The target is bacterial ribosomal protein L7/L12, part of the large (50S) subunit. Its site is a mostly helical patch where hydrophobic and positively charged side chains lie close together.

Target sequence: MADEAQKSETVEVPEKFKALVEQIEKLTALELSDNVELTAAGANKISVIKIVREVTQKGLKEAKDMVDGAPKVVKEGATKEEADELKKKLEEAGAQVTLK

The starting binder is a 117-residue nanobody: QVQLQESGGGLVQAGGSLRLSCKASGITFSRYDMTWYRQAPGKERELVALILSDGDSATVDSVKGRFTISRDNVQNTVYLEMNNLKPEDTAVYYCNAQSDSLNADYWGQGTQVTVSS

Backbone model:
Amino acid sequence: MADEAQKSETVEVPEKFKALVEQIEKLTALELSDNVELTAAGANKISVIKIVREVTQKGLKEAKDMVDGAPKVVKEGATKEEADELKKKLEEAGAQVTLK
Amino acid sequence: QVQLQESGGGLVQAGGSLRLSCKASGITFSRYDMTWYRQAPGKERELVALILSDGDSATVDSVKGRFTISRDNVQNTVYLEMNNLKPEDTAVYYCNAQSDSLNADYWGQGTQVTVSS
């Protein structure tokens, strides 16, 4: 019945279906939480330092020290999407990254 | 045409000081991150100091307390003040301008610094 509704303005969700959707959303969020660990900075250290400063919201010296001190966790509790995006940014800058 | 021109190098005795300059033309200087690198004979080029477009800066530990990086966005120039120089600081020093948002990366030709004991 719900799949056959063709109205596009507002779809009323049955109460049971609302509860199920909420459970799926909560489970998905919990399963996607990851820590992002910088394991090596690679050849383009400046770009890695800038990314770490942006992510951690720390000063440039602190970000440089974190990069020099790899392996180092640079983001905790990221969703899968956030972790994958950050990993991609860091790897494009030449870093090695582990999701834990 | 983009140009980065380093100057201020030379021969100096250990314990002495030099001030390097890198004047940029052909770029919107205030949007660039500026970096000094150096390369000694037979060694790989290494980072020495950086100063970002927002003015935040850092130096590597081996020159901490001796080298200071600064920039002048009116004169389109980045500086490296080098104090208490040691023979191990002998190298060609290179200026680099980088902008991720502009997908740009430019290098100067370098200036020689020689520190005699």

Residues are numbered sequentially along each chain, not by an antibody scheme. All structures and outcomes here are model predictions, and experiments might show something different. Each trial changes the baseline, the best design so far. The first baseline is the starting nanobody, which has no reliable docked position.

## Trial 1: CDR1 and CDR3

The binder's Asp33, Gln98 and Asp100 have no assignable contacts yet. Does predicted binding survive D33Y, Q98Y and D100E intact?

No, it weakens, and the changes are dropped. The variant also lacks a reliable position, so contacts cannot explain the decline.

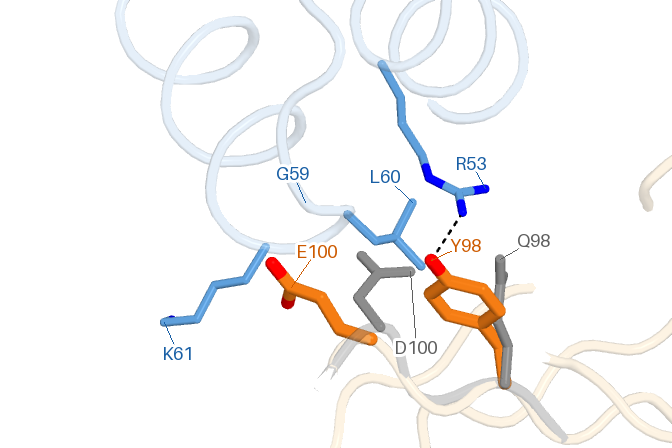
D100E and Q98Y near target Arg53, Gly59, Leu60 and Lys61, with the old binder overlaid on the new pose (old side chains gray, new ones orange, target residues blue). The close-ups each come from a single predicted structure, whose polar contacts are dashed; a bond that most other predictions lack is treated as absent in the text.

## Trial 2: Positions 50 and 57

The binder's Leu50 and Ser57, in CDR2, likewise have no known partners. Do L50F and S57L weaken or strengthen the predicted grip?

They strengthen it, and both are kept. The binder now docks convincingly, with Phe50 against target Ile46, Ile49, Leu60 and Lys64, and Leu57 grazing Leu60. An aromatic ring plausibly suits this hydrophobic cluster, though neither change is tested alone.

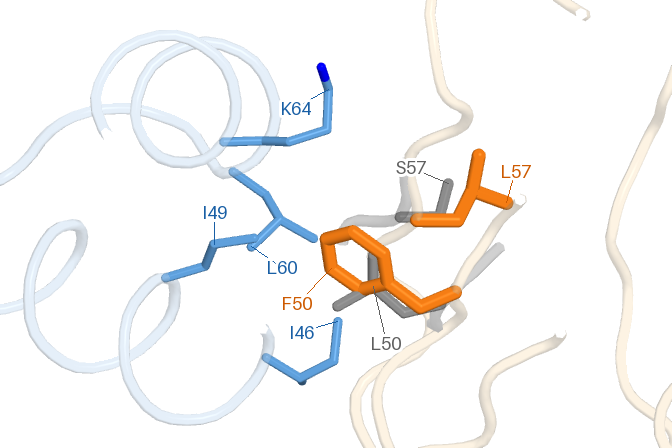
L50F and S57L beside target Ile46, Ile49, Leu60 and Lys64.

## Trial 3: Alanine 58

The binder's Ala58, in CDR2, only brushes target Leu60, Lys61 and Lys64. True or false: A58L is predicted to favor binding.

True, and it joins the baseline. Leu58 rests against all three residues, probably because its longer side chain reaches both the leucine and the hydrocarbon stems of the lysines.

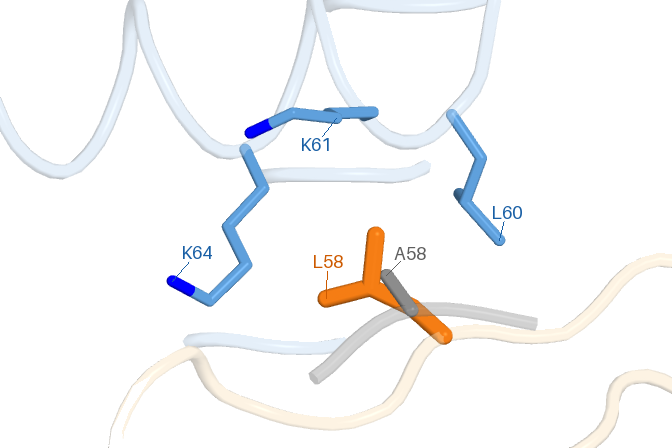
A58L with target Leu60, Lys61 and Lys64.

## Trial 4: An amide at 58

The binder's Leu58 lies against target Leu60, Lys61 and Lys64. Is predicted binding preserved in the L58N variant?

No, it is greatly reduced, and Leu58 stays. The model can no longer place the binder reliably. Asparagine is close to leucine in size, so its polarity is the likely problem.

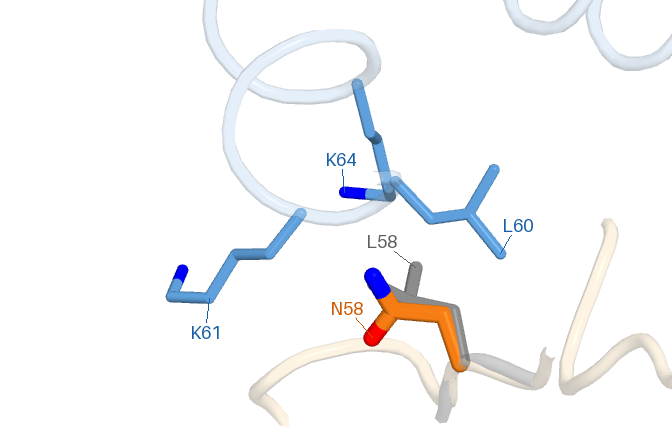
L58N overlaid on the earlier pose, near target Leu60, Lys61 and Lys64.

## Trial 5: Positions 35 and 50

The binder's Thr35, in CDR1, grazes target Ile46, while Phe50 contacts Ile46, Ile49 and Leu60. Does predicted binding survive T35Y and F50H intact?

No, it weakens sharply, and both are discarded. No dependable pose remains. Histidine may be too polar for the cluster, or tyrosine too bulky beside it.

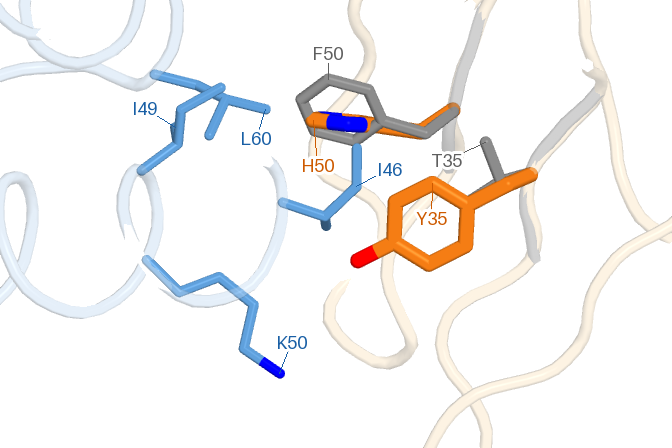
F50H and T35Y overlaid on the earlier pose, near target Ile46, Ile49, Lys50 and Leu60.

## Trial 6: Across CDR2

The binder's Phe50 and Leu58 cover the hydrophobic patch around target Leu60, and its Asp54 forms a salt bridge with target Arg53. Do F50M, D54S and L58D weaken or strengthen the predicted grip?

They weaken it greatly, so the baseline stands. Docking becomes uncertain. Losing a ring, a charge pair and a hydrophobic contact together leaves several possible causes.

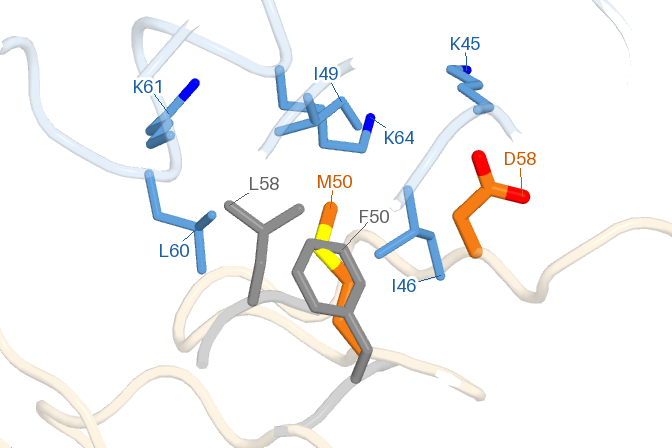
F50M and L58D with target Lys45, Ile46, Ile49, Leu60, Lys61 and Lys64.

## Trial 7: A longer acid at 100

The binder's Asp100, in CDR3, hydrogen-bonds to target Ser47 and forms a salt bridge with target Lys50. True or false: D100E is predicted to favor binding.

False; it disfavors binding and is dropped. Glu100 makes both interactions too, so the contacts do not explain the loss. Its extra flexibility may carry a cost.

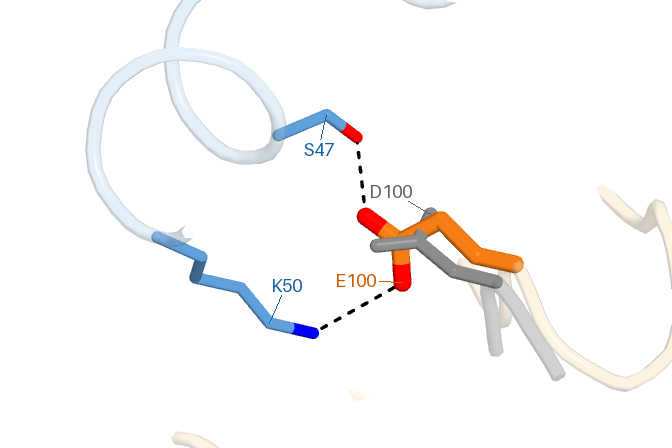
D100E beside target Ser47 and Lys50.

## Trial 8: The CDR2 aspartates

The binder's Asp54 and Asp56 both form salt bridges with target Arg53, and Asp56 also lies against target Leu60. Is predicted binding preserved with D54N and D56T?

No, it falls steeply, and both aspartates stay. The variant has no trustworthy pose. Neutral side chains cannot balance the arginine's charge, which suggests that at least one acid matters here.

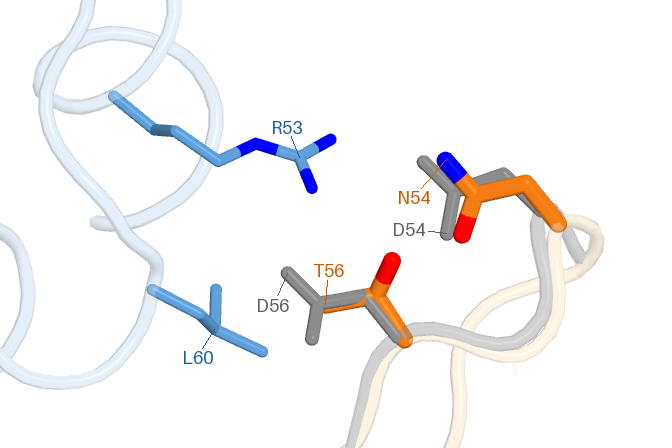
D56T and D54N overlaid on the earlier pose, near target Arg53 and Leu60.

## Trial 9: Three leucines

The binder's Leu52, in CDR2, contacts target Lys50 and Leu60. Its Leu57 grazes Leu60, and its Leu58 covers Leu60, Lys61 and Lys64. Does predicted binding survive L52E, L57S and L58I intact?

Yes, essentially intact, but without a gain the baseline stays. Glu52 pairs with target Arg53 and still meets Leu60, Ser57 makes a backbone hydrogen bond to target Lys61, and Ile58 keeps leucine's partners.

Elsewhere, the binder's Asp56 loses its bridge to Arg53, and its Asp61 gains one to target Lys64 while nearing the like-charged target Asp68. These and other shifts may roughly cancel.

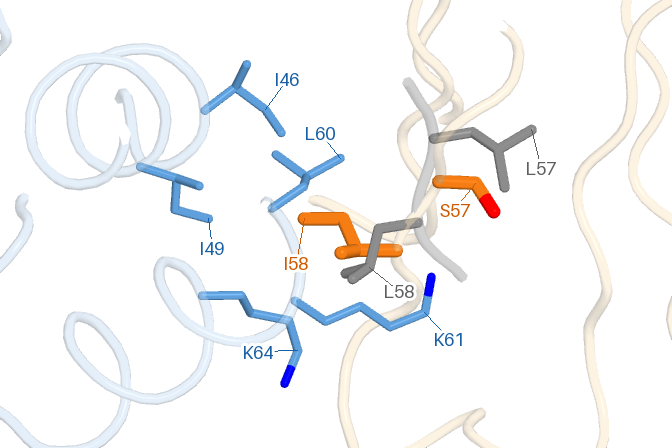
L58I and L57S with target Ile46, Ile49, Leu60, Lys61 and Lys64.

## Trial 10: Positions 57, 100 and 105

The binder's Leu57 grazes target Leu60, its Asp100 bonds with target Ser47 and Lys50, and its Asp105, in CDR3, has no steady partner. Do L57K, D100S and D105E weaken or strengthen the predicted grip?

They strengthen it, and all three carry forward. Lys57 still just reaches Leu60, Ser100 only brushes Ser47 and Lys50, and Glu105 makes no lasting contact. The binder's Asp33 now presses against target Lys50, but with a salt bridge lost, the contacts do not readily explain the gain.

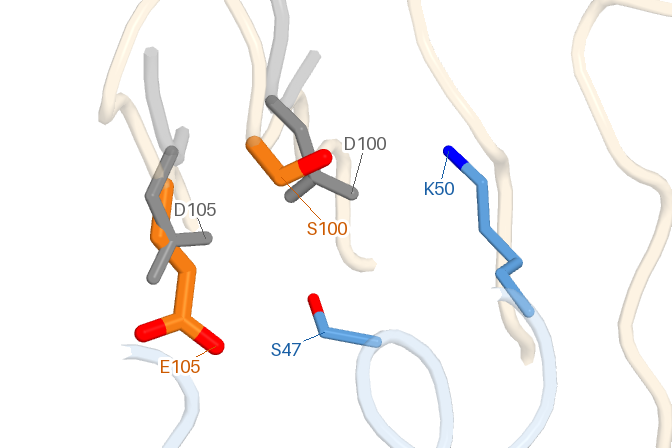
D100S and D105E, shown with target Ser47 and Lys50.

## Trial 11: Amides at 52 and 56

The binder's Leu52 contacts target Lys50 and Leu60, while its Asp56 pairs with Arg53 and lies against Leu60. True or false: L52Q with D56N is predicted to favor binding.

False; the pair strongly disfavors binding and is dropped. The binder cannot be placed with confidence. Since trial 9 tolerates polar Glu52, which pairs with Arg53 in place of Asp56, the trouble may be that neither position now offers an acid.

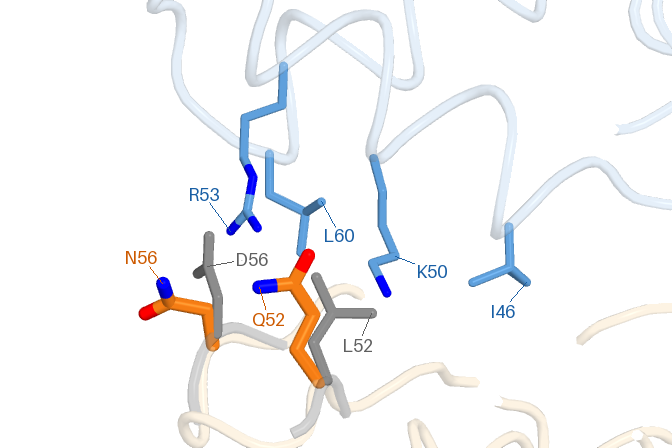
L52Q and D56N overlaid on the earlier pose, near target Ile46, Lys50, Arg53 and Leu60.

## Trial 12: Positions 98 and 100

The binder's Gln98, in CDR3, hydrogen-bonds to target Asn44 and Ser47, while its Ser100 lightly touches Ser47 and Lys50. Is predicted binding preserved with Q98K and S100D?

Preserved and improved, making this the baseline. Asp100 regains its hydrogen bond to Ser47 and salt bridge with Lys50. Lys98 only skims Asn44 and Ser47, and the binder's Leu47 loses contact with target Ile46. The restored charge pair could explain the gain, but it is not tested alone.

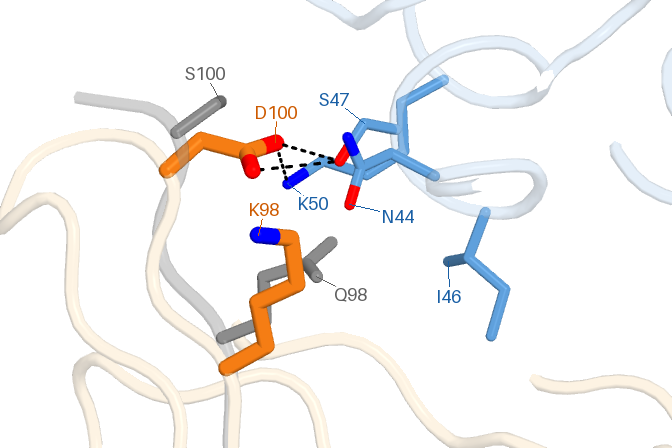
Q98K and S100D with target Asn44, Ile46, Ser47 and Lys50.

## Trial 13: Glutamines at 33 and 50

The binder's Asp33, in CDR1, lies against target Lys50 and forms a salt bridge with it. Its Phe50 contacts target Ile46 and Leu60. Does predicted binding survive D33Q and F50Q intact?

No, it weakens severely, and neither is kept. No reliable pose emerges. Glutamine supplies neither a negative charge nor a broad hydrophobic face, and either loss could be responsible.

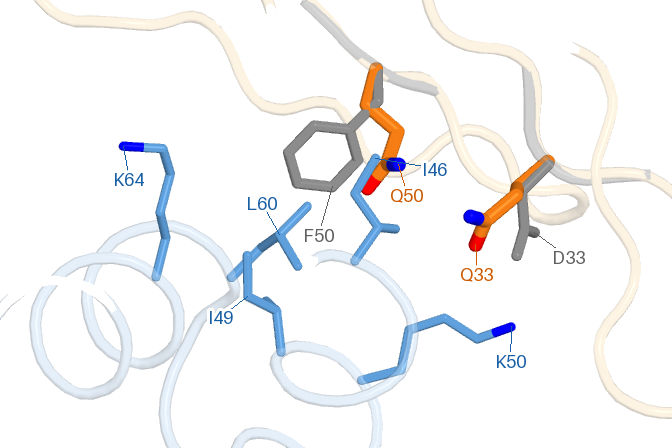
F50Q and D33Q overlaid on the earlier pose, near target Ile46, Ile49, Lys50, Leu60 and Lys64.

## Trial 14: Moving the ring

The binder's Phe50 contacts target Ile46 and Leu60, and its Asp100 bonds with target Ser47 and Lys50. Do F50L and D100F weaken or strengthen the predicted grip?

They weaken it greatly, and the baseline holds. The binder's Leu50 reaches only Ile46, while Phe100 rests on target Asn44, Ser47 and Ala93. The binder's Lys98 gains a hydrogen bond to Asn44, but its Asp33 and Thr35 lose their packing. The new contacts apparently cannot repay the lost coverage and salt bridge.

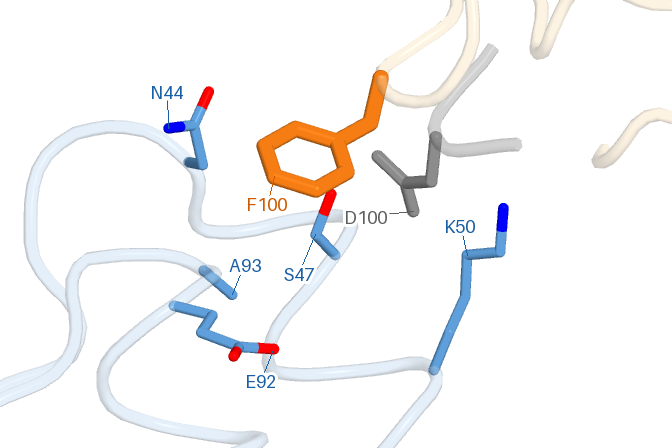
D100F with target Asn44, Ser47, Lys50, Glu92 and Ala93.

## Trial 15: Lysine at 58

The binder's Leu58 sits against target Leu60, Lys61 and Lys64. True or false: L58K is predicted to favor binding.

False; it strongly disfavors binding, and Leu58 remains. Confident docking is lost. The change probably spoils a hydrophobic contact while bringing a positive charge close to two others.

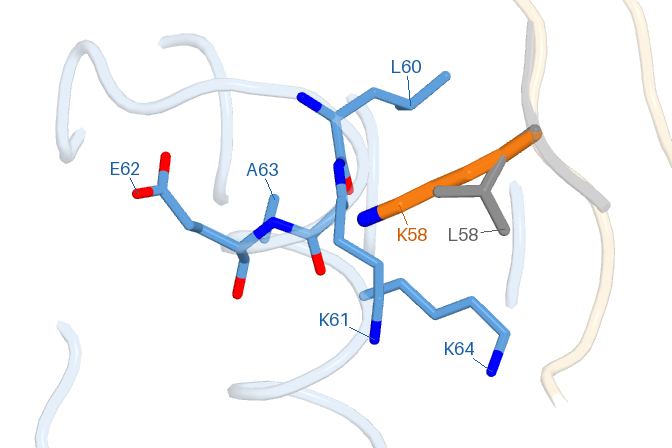
L58K overlaid on the earlier pose, near target Leu60, Lys61, Glu62, Ala63 and Lys64.

## Trial 16: An isomer at 52

The binder's Leu52 touches target Lys50 and Leu60. Is predicted binding preserved in the L52I variant?

No, it is reduced, and Leu52 stays. Ile52 keeps Lys50 but loses Leu60, perhaps because branching nearer the backbone changes its reach.

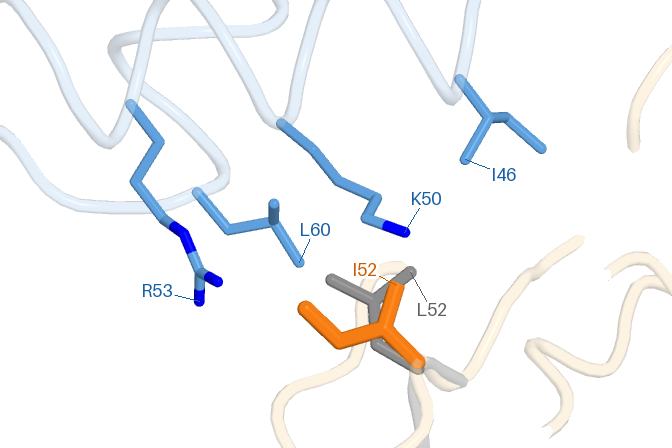
L52I with target Ile46, Lys50, Arg53 and Leu60.

## What the target wants

The best design comes from trial 12: QVQLQESGGGLVQAGGSLRLSCKASGITFSRYDMTWYRQAPGKERELVAFILSDGDKLTVDSVKGRFTISRDNVQNTVYLEMNNLKPEDTAVYYCNAKSDSLNAEYWGQGTQVTVSS

It differs from the start by L50F, S57K, A58L, Q98K and D105E. Its modelled interface is confident, and its predicted binding is far better.

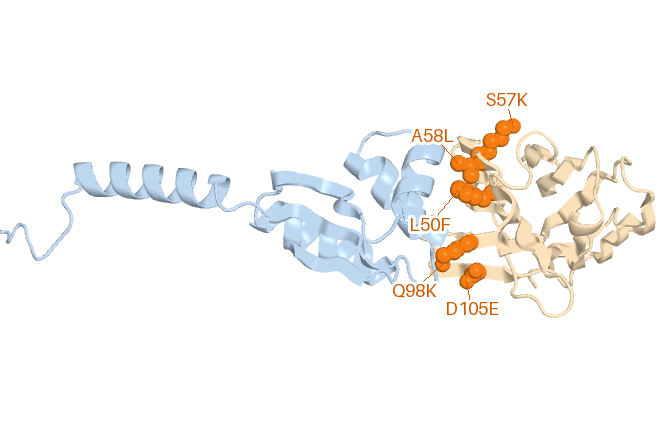
The final complex, with the target pale blue, the binder pale orange and side chains that differ from the start as orange spheres.

The predictions favor a hydrophobic center, supplied mainly by CDR2. The binder's Phe50 covers target Ile46 and Leu60, with its Thr35 also meeting Ile46. Its Leu52 spans target Lys50 and Leu60, and its Leu58 covers target Leu60, Lys61 and Lys64. Isoleucine appears tolerable at 58, though it is tried only in combination.

Around that center, they favor acids facing the target's positive charges. The binder's Asp54 and Asp56 pair with Arg53, its Asp33 and Asp100 with Lys50, and its framework Asp61 with Lys61. At 100, aspartate beats glutamate, although a design with serine there also fares well. Binder positions 57, 98 and 105 make little or no contact in the final design.

The clearest things to avoid are polar or charged side chains at binder position 58 and isoleucine at 52. Replacing Phe50 or neutralizing the acids that face Arg53 also goes with large predicted losses, though always alongside another change.